The target is the NifU N-terminal domain-containing protein of the NIF system for FeS cluster assembly, from Mycoplasmopsis. NifU-like proteins serve as scaffolds on which iron-sulfur clusters are built. The binder is a nanobody of 114 residues, numbered sequentially along the chain. Every structure here is a computed model, and every verdict on binding is a prediction drawn from that modelled interface, not a laboratory measurement.

Target sequence: MSYNDAEKRDIIMSHYLKPKFKNLNLEEMGVEKFGESCSDYLKFSYQVENNTIKNLIFNGNGCAFFLASTDLLCEKLNSMTIEQSQQFIEVYEKFLQGIEITEDEKTTLGKLAVFDNVKKHHNRLNCCTMLTKPLKNELFNK

Starting design: QVQLQESGGGLVQAGGSLRLSCAASGSIFSNNPMGWYRQAPGKQREFVAISYKGLTSYAGSVKGRFTISRDNAKNTVYLQMNSLEPEDTAVYYCNVLSLFDEYWGQGTQVTVSA

Structure prediction before any mutation:
Amino acid sequence: MSYNDAEKRDIIMSHYLKPKFKNLNLEEMGVEKFGESCSDYLKFSYQVENNTIKNLIFNGNGCAFFLASTDLLCEKLNSMTIEQSQQFIEVYEKFLQGIEITEDEKTTLGKLAVFDNVKKHHNRLNCCTMLTKPLKNELFNK
Amino acid sequence: QVQLQESGGGLVQAGGSLRLSCAASGSIFSNNPMGWYRQAPGKQREFVAISYKGLTSYAGSVKGRFTISRDNAKNTVYLQMNSLEPEDTAVYYCNVLSLFDEYWGQGTQVTVSA
């Protein structure tokens, strides 16, 4: 599946300007992550119930690609099992790097497929993986 | 072929105002997000404001003082900067965020004296 340029712009900008999973009052114990650029900041929080990710939310400041991709990732990862999330993040990160994925895998990405040209731009690639890097450490590191 | 021309920078006393302009050439202006970034000496470039289809967003440090606007007939984006503080001193860059590339102006210096 692919999106035309107008659809990609609208999806990115809507999740940047009107995020669904951003919580300005994130006061609970959360994981903090600072981006490699000084402007990017992420705090996120989640629960695991019956091996399933619940209530994944975030707060942060940064570029449009960081905030939009993080909101879309929260939308996808909520209600996935830990195993499902691991497989999904692997596909997503391959996709961002331009490594071939199957058509079925691309379909599972949904709206995250709008980030198909970020490899050319180091900052965009880093922005789009701001959540996945620390989340992998939280969920897949024992 | 893409050209971004900033203007309106200068020296102003704290509490003053400046209006920056950025004229874009060609068709890149239409339907793309456009914004402003700034870079103070010894610091990384930081986000200031962005505009897309009537929606806007601002860095927390400038919210309430700066206003971004667009004039589509002139292919121009503006940054109205009010209540300027010495900490706003920086080179201000116009930016067009396209899906394929980022386009940057040459920058315009803003200096706010105490």
């Amino acid at each position: 599946m692919s999106y035309n340029d107008a659809e990609k712009r609208d999806i990115i900008m809507s999740h940047y300007l009107k995020p669904k999973f951003k919580n300005l009052n994130l006061e609970e114990m959360g994981v903090e992550k600072f981006g490699e650029s000084c402007s990017d900041y992420l705090k996120f929080s989640y629960q695991v119930e019956n091996n399933t990710i619940k209530n994944l939310i975030f707060n942060g400041n940064g570029c449009a690609f960081f905030l939009a991709s993080t909101d879309l990732l929260c939308e996808k990862l909520n209600s996935m099992t830990i195993e499902q999330s691991q497989q999904f993040i692997e596909v997503y990160e391959k996709f961002l790097q331009g490594i071939e994925i199957t058509e079925d895998e691309k379909t599972t990405l949904g709206k995250l497929a709008v980030f198909d040209n970020v490899k050319k731009h180091h900052n965009r690639l880093n922005c789009c993986t701001m959540l996945t890097k620390p989340l992998k450490n939280e969920l897949f590191n024992k | 072929q893409v050209q971004l021309q900033e203007s309106g920078g200068g020296l102003v006393q704290a509490g003053g105002s400046l209006r920056l302009s950025c004229a874009a050439s060609g068709s890149i202006f239409s339907n793309n997000p456009m914004g402003w970034y700034r870079q103070a000496p010894g610091k990384q470039r930081e986000f200031v404001a962005i505009s897309y289809k009537g929606l806007t967003s601002y860095a927390g440090s400038v919210k309430g003082r700066f206003t971004i606007s667009r004039d589509n007939a002139k292919n121009t984006v503006y940054l109205q900067m009010n209540s300027l503080e010495p900490e706003d001193t920086a080179v201000y860059y116009c930016n067009v965020l396209s899906l394929f590339d980022e386009y940057w102006g040459q920058g315009t210096q803003v200096t706010v004296s105490a």

In the starting model, the nanobody lay mainly against a helical stretch of the target running from Asp5 to Leu17. In CDR1, the backbone of binder Asn31 hydrogen-bonded to target Arg9, and binder Pro33 rested on target Met13. CDR2 supplied much of the rest. Binder Ile50 packed against target Tyr16, and binder Leu55 against target Leu17. Binder Tyr52 lay over target Arg9, Asp10 and Met13 and hydrogen-bonded to Asp10, while binder Lys53 formed a salt bridge with that same aspartate. In CDR3, binder Leu99 packed on target Asp5, Lys8 and Arg9, and several backbone hydrogen bonds reached target Arg124 and His121. The framework residue Gln44 touched target Cys38. This design was the first template, the running best against which each mutant was compared.

## Trial 1: Y52D/T56D

Two CDR2 substitutions were made together. Binder Tyr52 covered target Arg9, Asp10 and Met13 and hydrogen-bonded to Asp10; binder Thr56 had no steady contact with the target. The double mutant was predicted to bind more weakly, so the template stayed as it was. The model gave no dependable placement for either new side chain. A likely reason is that Asp52 would have put a negative charge near target Asp10 while removing the aromatic ring, although the pair of changes cannot be separated.

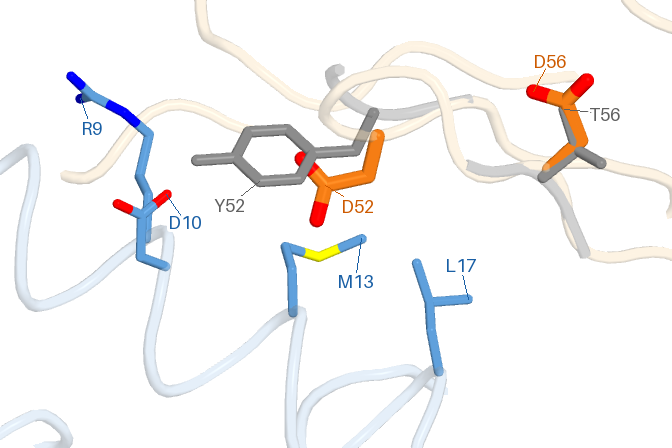
Y52D/T56D laid onto the earlier design's pose, with the old side chains gray, the new ones orange, and target Arg9, Asp10, Met13 and Leu17 blue. The close-ups each come from a single predicted structure, whose polar contacts are dashed; the text counts only contacts that most of the models share.

## Trial 2: L55W

Binder Leu55, also in CDR2, packed on target Leu17. The substitution exchanged a medium-sized aliphatic side chain for a large aromatic one. The mutant was predicted to bind about as tightly as the template, which was kept. Trp55 spread over target Met13, Ser14, Leu17 and Lys18, a broader contact than before. The added surface brought no predicted benefit, and the contacts alone do not say why.

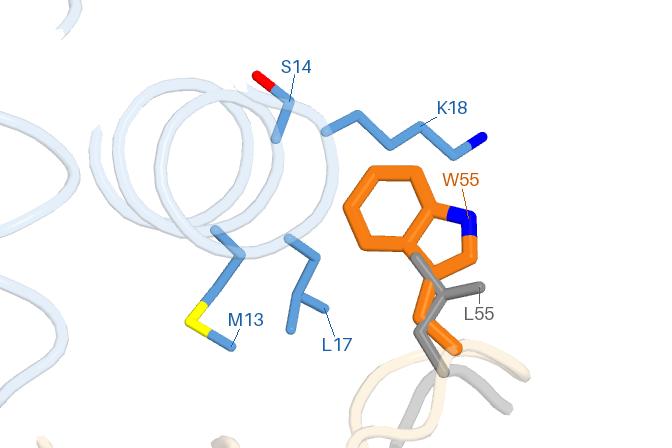
L55W, with target Met13, Ser14, Leu17 and Lys18.

## Trial 3: P33F

In CDR1, binder Pro33 packed on target Met13. Phenylalanine is also nonpolar, but considerably larger. Predicted binding was far weaker with this substitution, and the template was retained. No reliable position emerged for Phe33, so its contacts cannot be described. The probable problem was size: a space that suited compact proline may not have had room for a bulky ring.

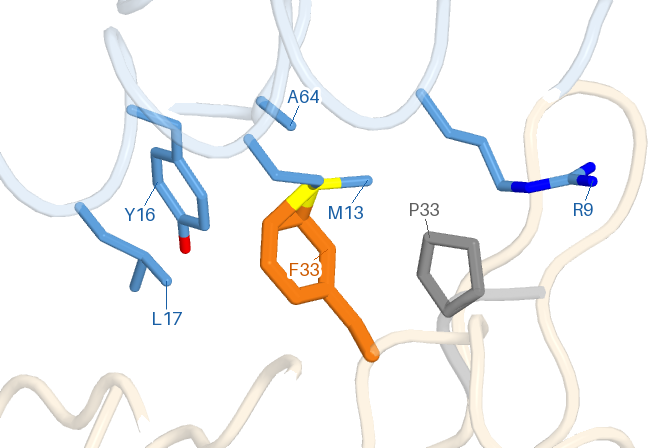
P33F, with target Arg9, Met13, Tyr16, Leu17 and Ala64.

## Trial 4: I50R

Binder Ile50, at the start of CDR2, packed on target Tyr16. Here it was replaced by arginine, which is long and positively charged. The mutant was predicted to bind far more weakly than the template, and the substitution was dropped. The modelled interface was too uncertain to assign contacts to Arg50. Placing a charged group where a nonpolar side chain had met an aromatic ring probably carried a cost.

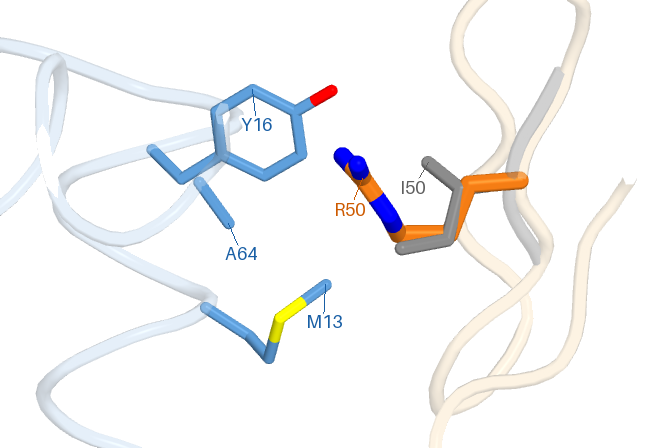
I50R laid onto the earlier design's pose, with target Met13, Tyr16 and Ala64.

## Trial 5: I50Y

The same isoleucine, still packed on target Tyr16, was next changed to tyrosine. This substitution added an aromatic ring without adding charge. Again the prediction was for far weaker binding, and Ile50 remained in the template. Tyr50 could not be placed with confidence either. Since a neutral side chain failed here as well as a charged one, charge alone cannot account for both results; both replacements were larger than isoleucine, so limited space is a plausible shared cause.

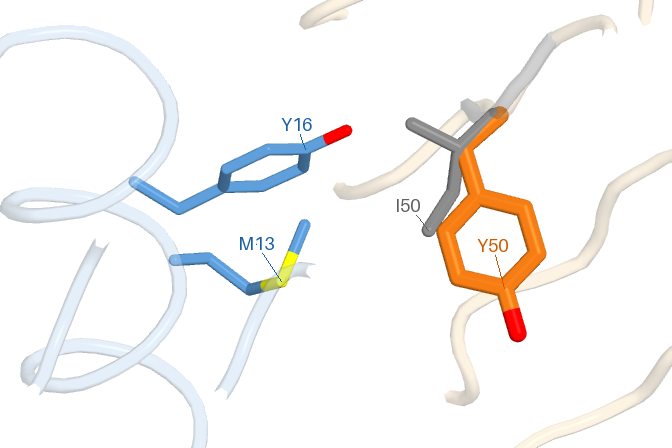
I50Y laid onto the earlier design's pose, with target Met13 and Tyr16.

## Trial 6: Y52W

Attention returned to binder Tyr52, which packed on target Arg9, Asp10 and Met13 and hydrogen-bonded to Asp10. Tryptophan keeps an aromatic side chain but is larger and lacks tyrosine's hydroxyl. The template stayed in place, because this mutant was predicted to bind far more weakly. Trp52 had no trustworthy modelled position. The result suggests that aromatic character by itself was not enough at this position.

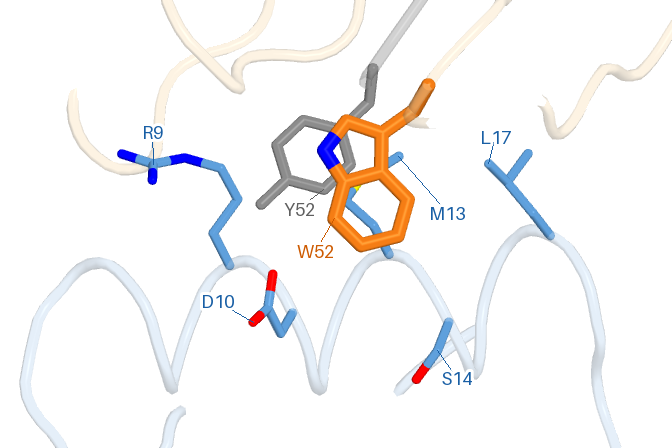
Y52W, with target Arg9, Asp10, Met13, Ser14 and Leu17.

## Trial 7: Y52S

Serine was then tried in place of Tyr52, whose contacts were those just described. It retains a hydroxyl but loses the ring. This mutant, too, was predicted to bind more weakly than the template, and Tyr52 was kept. No confident contacts could be assigned to Ser52. Set beside Y52W, the result suggests that the hydroxyl was not sufficient alone either: tyrosine offers both the ring and the polar group.

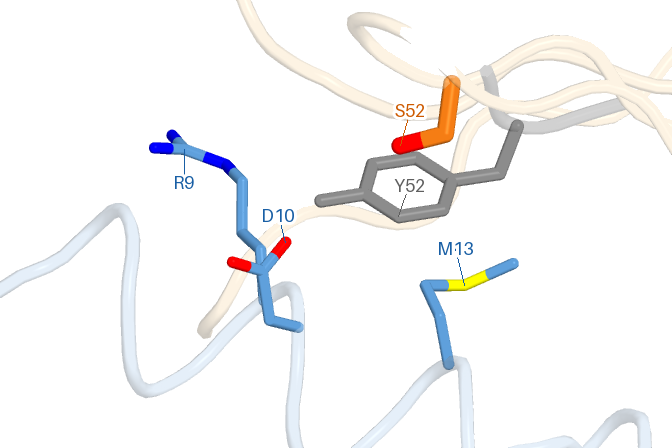
Y52S, with target Arg9, Asp10 and Met13.

## Trial 8: L55S

Binder Leu55, which packed on target Leu17, was changed to serine, a small polar residue. The predicted strength of binding was about the same, and the template did not change. Ser55 made no steady contact with the target, and the framework contact between binder Gln44 and target Cys38 also disappeared. Losing the leucine contact therefore had little predicted cost, which suggests that it contributed only modestly.

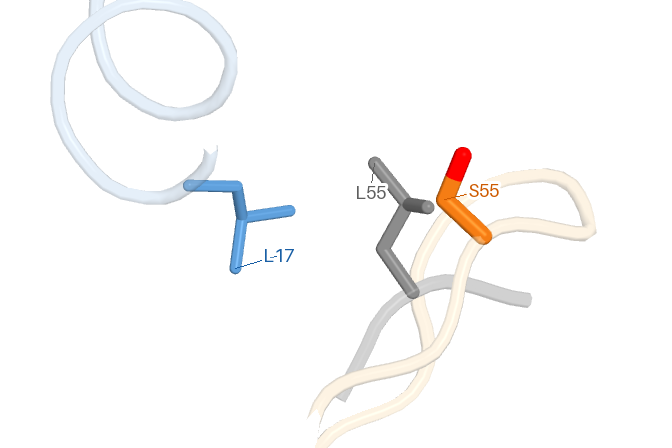
L55S, with target Leu17.

## Trial 9: F100Y

Binder Phe100 sat in CDR3, where its backbone hydrogen-bonded to target His121. The substitution to tyrosine kept the ring and added a hydroxyl. The mutant was predicted to bind more tightly, and F100Y was carried forward into a new template. Tyr100 packed on target Phe65, Asn117 and His121. Nearby, binder Glu102 gained a salt bridge with target Arg124, while the backbone hydrogen bonds from binder Ser98 and Leu99 to Arg124 were lost, as was the Gln44 contact with Cys38. The wider packing and new salt bridge may together have outweighed those losses.

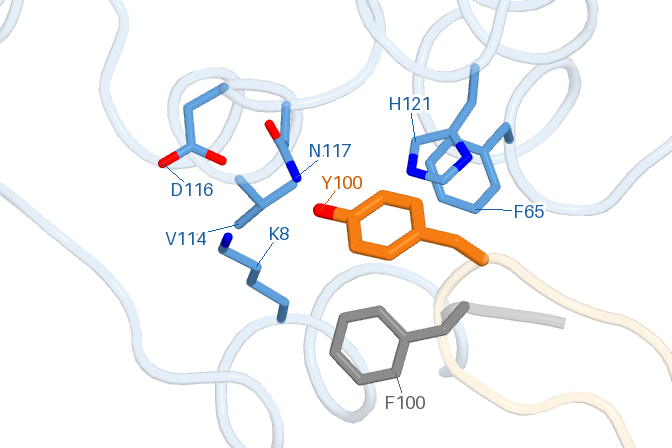
F100Y, with the old binder laid onto the new pose and target Lys8, Phe65, Val114, Asp116, Asn117 and His121.

## Trial 10: S57K/L97W

Two substitutions were made in the F100Y template. Binder Ser57, in CDR2, only grazed target Leu17, and binder Leu97, in CDR3, had no steady target contact. Together the changes gave a mutant predicted to bind more tightly, and both entered the template. Trp97 packed on target Arg9, Ile12, Met13, Ala64 and Phe65. Lys57 packed on Leu17, though it also lay near the like-charged target Lys22. Tyr100 shifted its contacts, giving up Phe65 and His121 but packing on and hydrogen-bonding to target Asp5. Trp97's large nonpolar surface offers a natural explanation, but neither substitution was tested alone, so the credit cannot be divided.

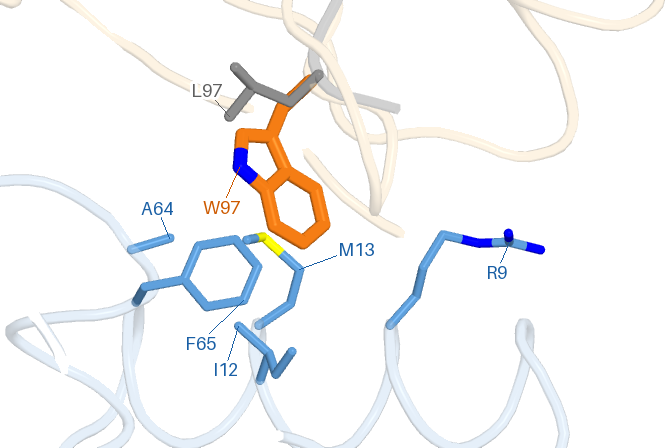
L97W from the S57K/L97W mutant, with target Arg9, Ile12, Met13, Ala64 and Phe65.

## Trial 11: L55G

In this template, binder Leu55 packed on target Leu17 and Lys18. Glycine removed the side chain altogether. The mutant was predicted to bind about as tightly as the template, so Leu55 was kept. Gly55 only brushed Leu17, while binder Tyr52 regained packing on target Arg9. As with tryptophan and serine, changing this position made little predicted difference, which points to a tolerant edge of the interface.

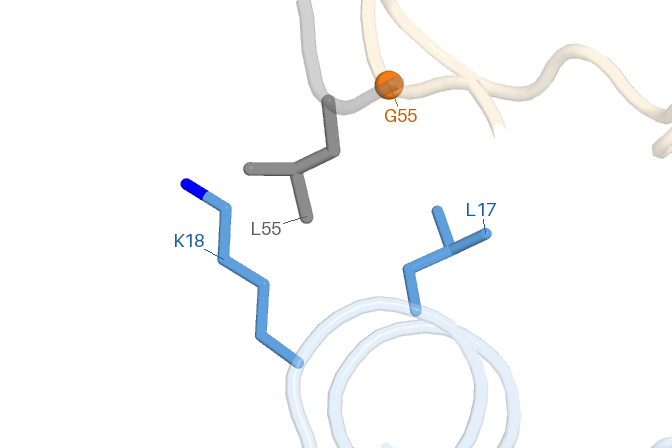
L55G, with target Leu17 and Lys18.

## Trial 12: N31R

The backbone of binder Asn31, in CDR1, hydrogen-bonded to target Arg9. The substitution introduced a longer, positively charged side chain. No real change in predicted binding followed, and the template stood. Arg31 made the same backbone hydrogen bond to Arg9. Because that contact did not depend on the side chain, it is reasonable that the exchange had little effect.

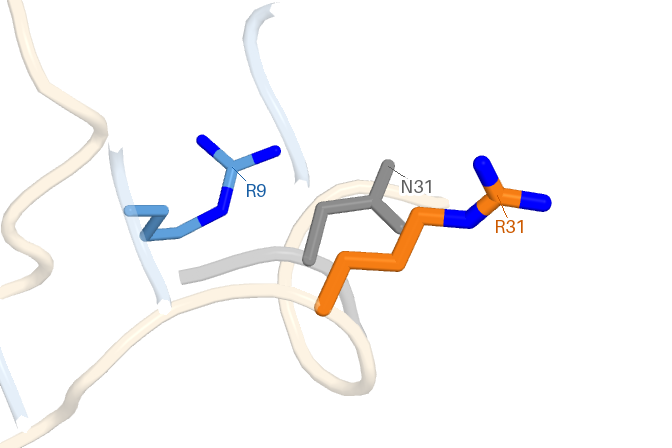
N31R, with target Arg9.

## Trial 13: Y100W

Binder Tyr100 now packed on and hydrogen-bonded to target Asp5, with a further backbone hydrogen bond to Arg124. Tryptophan offered a larger ring system without the hydroxyl. The mutant and the template were predicted to bind about equally well, and Tyr100 was retained. Trp100 packed on target Phe65, Phe115, Asn117 and Val118, while binder Trp97 lost its contact with Ala64. One set of contacts seems to have been traded for another: more nonpolar packing in place of the polar link to Asp5.

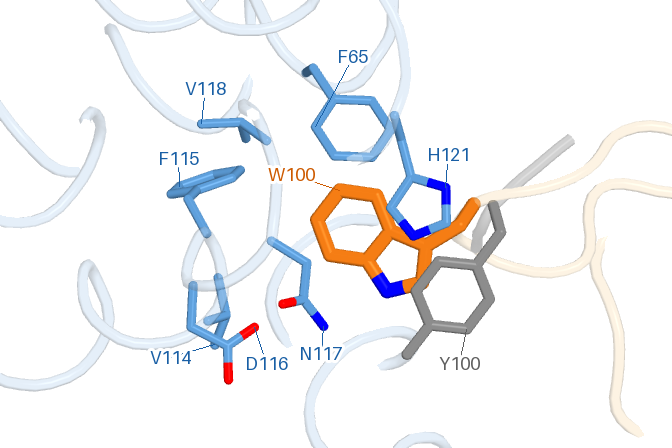
Y100W, with target Phe65, Val114, Phe115, Asp116, Asn117, Val118 and His121.

## Trial 14: D101G

Binder Asp101, in CDR3, made only slight contact with target Arg124. Glycine removed both its side chain and its negative charge. This mutant was predicted to bind more tightly, and D101G joined the template. Gly101 still touched Arg124 only lightly. Elsewhere, Tyr52 gained packing on target Arg9 and Leu99 lost it. These small shifts do not clearly explain the improvement.

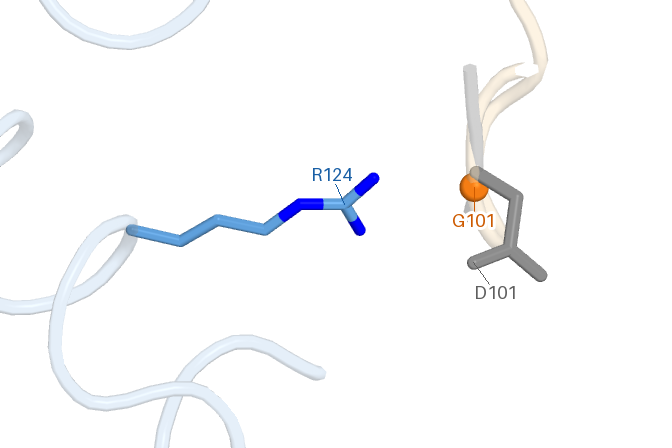
D101G, with target Arg124.

## Trial 15: Y52K

Binder Tyr52 still packed on target Arg9, Asp10 and Met13 and hydrogen-bonded to Asp10. Lysine replaced the ring with a flexible, positively charged chain. The predicted result was far weaker binding, and the template kept its tyrosine. Lys52 found no confident position. An opposite charge near Asp10 was evidently no substitute for tyrosine's combination of ring and hydroxyl, and the nearby positive charge of target Arg9 may have made lysine less welcome.

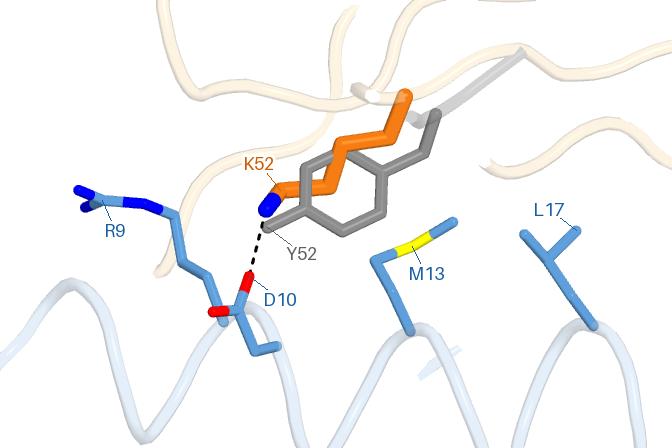
Y52K, with target Arg9, Asp10, Met13 and Leu17.

## Trial 16: G101N

The new Gly101, which lightly touched target Arg124, was changed to asparagine, a neutral polar residue. The mutant was predicted to bind more weakly, so glycine was kept. Asn101 also made only slight contact with Arg124. The backbone of Tyr100 gained a hydrogen bond to Arg124, but binder Pro33 lost its packing on target Arg9. Glycine was favored over both aspartate and asparagine, so a side chain of either kind may simply be unwelcome here.

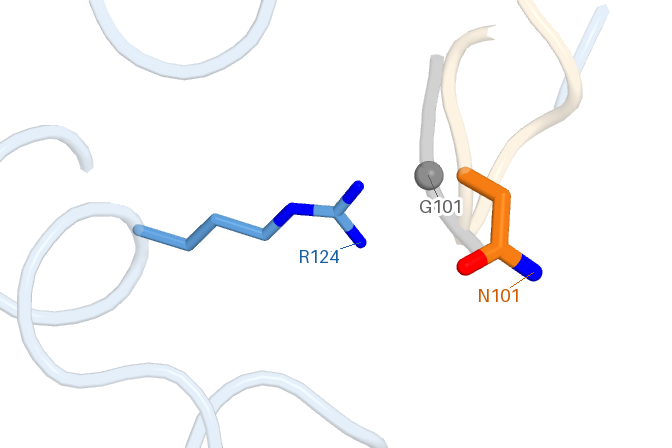
G101N, with target Arg124.

## The best design

The overall best was the template reached with D101G, carrying S57K, L97W, F100Y and D101G relative to the start. It was predicted to bind far more tightly than the starting design.

Best design: QVQLQESGGGLVQAGGSLRLSCAASGSIFSNNPMGWYRQAPGKQREFVAISYKGLTKYAGSVKGRFTISRDNAKNTVYLQMNSLEPEDTAVYYCNVWSLYGEYWGQGTQVTVSA

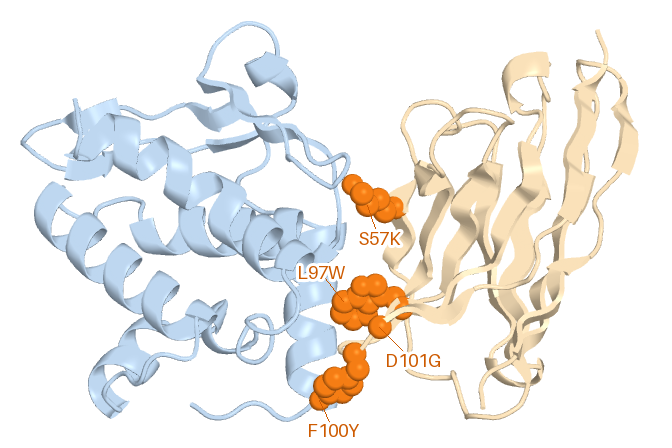
The whole complex, with the target pale blue, the binder pale orange, and the side chains that differ from the start shown as orange spheres.

## What this target wants from a binder

The predictions favor a binder that covers the target's helical face around Arg9, Asp10, Met13 and Tyr16 with closely fitted side chains. Position 52 was the most thoroughly tested: tyrosine was preferred over tryptophan, serine and lysine, and over aspartate when that came with T56D. It is best kept as a side chain with both a ring and a hydroxyl. Position 50 favors compact, nonpolar isoleucine against Tyr16, and position 33 favors compact proline near Met13; larger replacements at either are best avoided.

In CDR3, an aromatic residue at position 100 suits the site. Tyrosine improved on phenylalanine, and tryptophan did about as well as tyrosine through different contacts. Tryptophan at 97 covers a nonpolar patch including Ile12, Met13, Ala64 and Phe65, and lysine at 57 packs on Tyr16 and Leu17, but their benefit was seen only in combination. Position 101 favors glycine over aspartate or asparagine, for reasons the contacts leave open.

Positions 31 and 55 are more forgiving, and so are natural places to adjust other properties. Binder Lys53, paired with target Asp10, and Leu99, packed on Asp5 and Lys8, look useful in the model but were never varied, so their importance remains untested.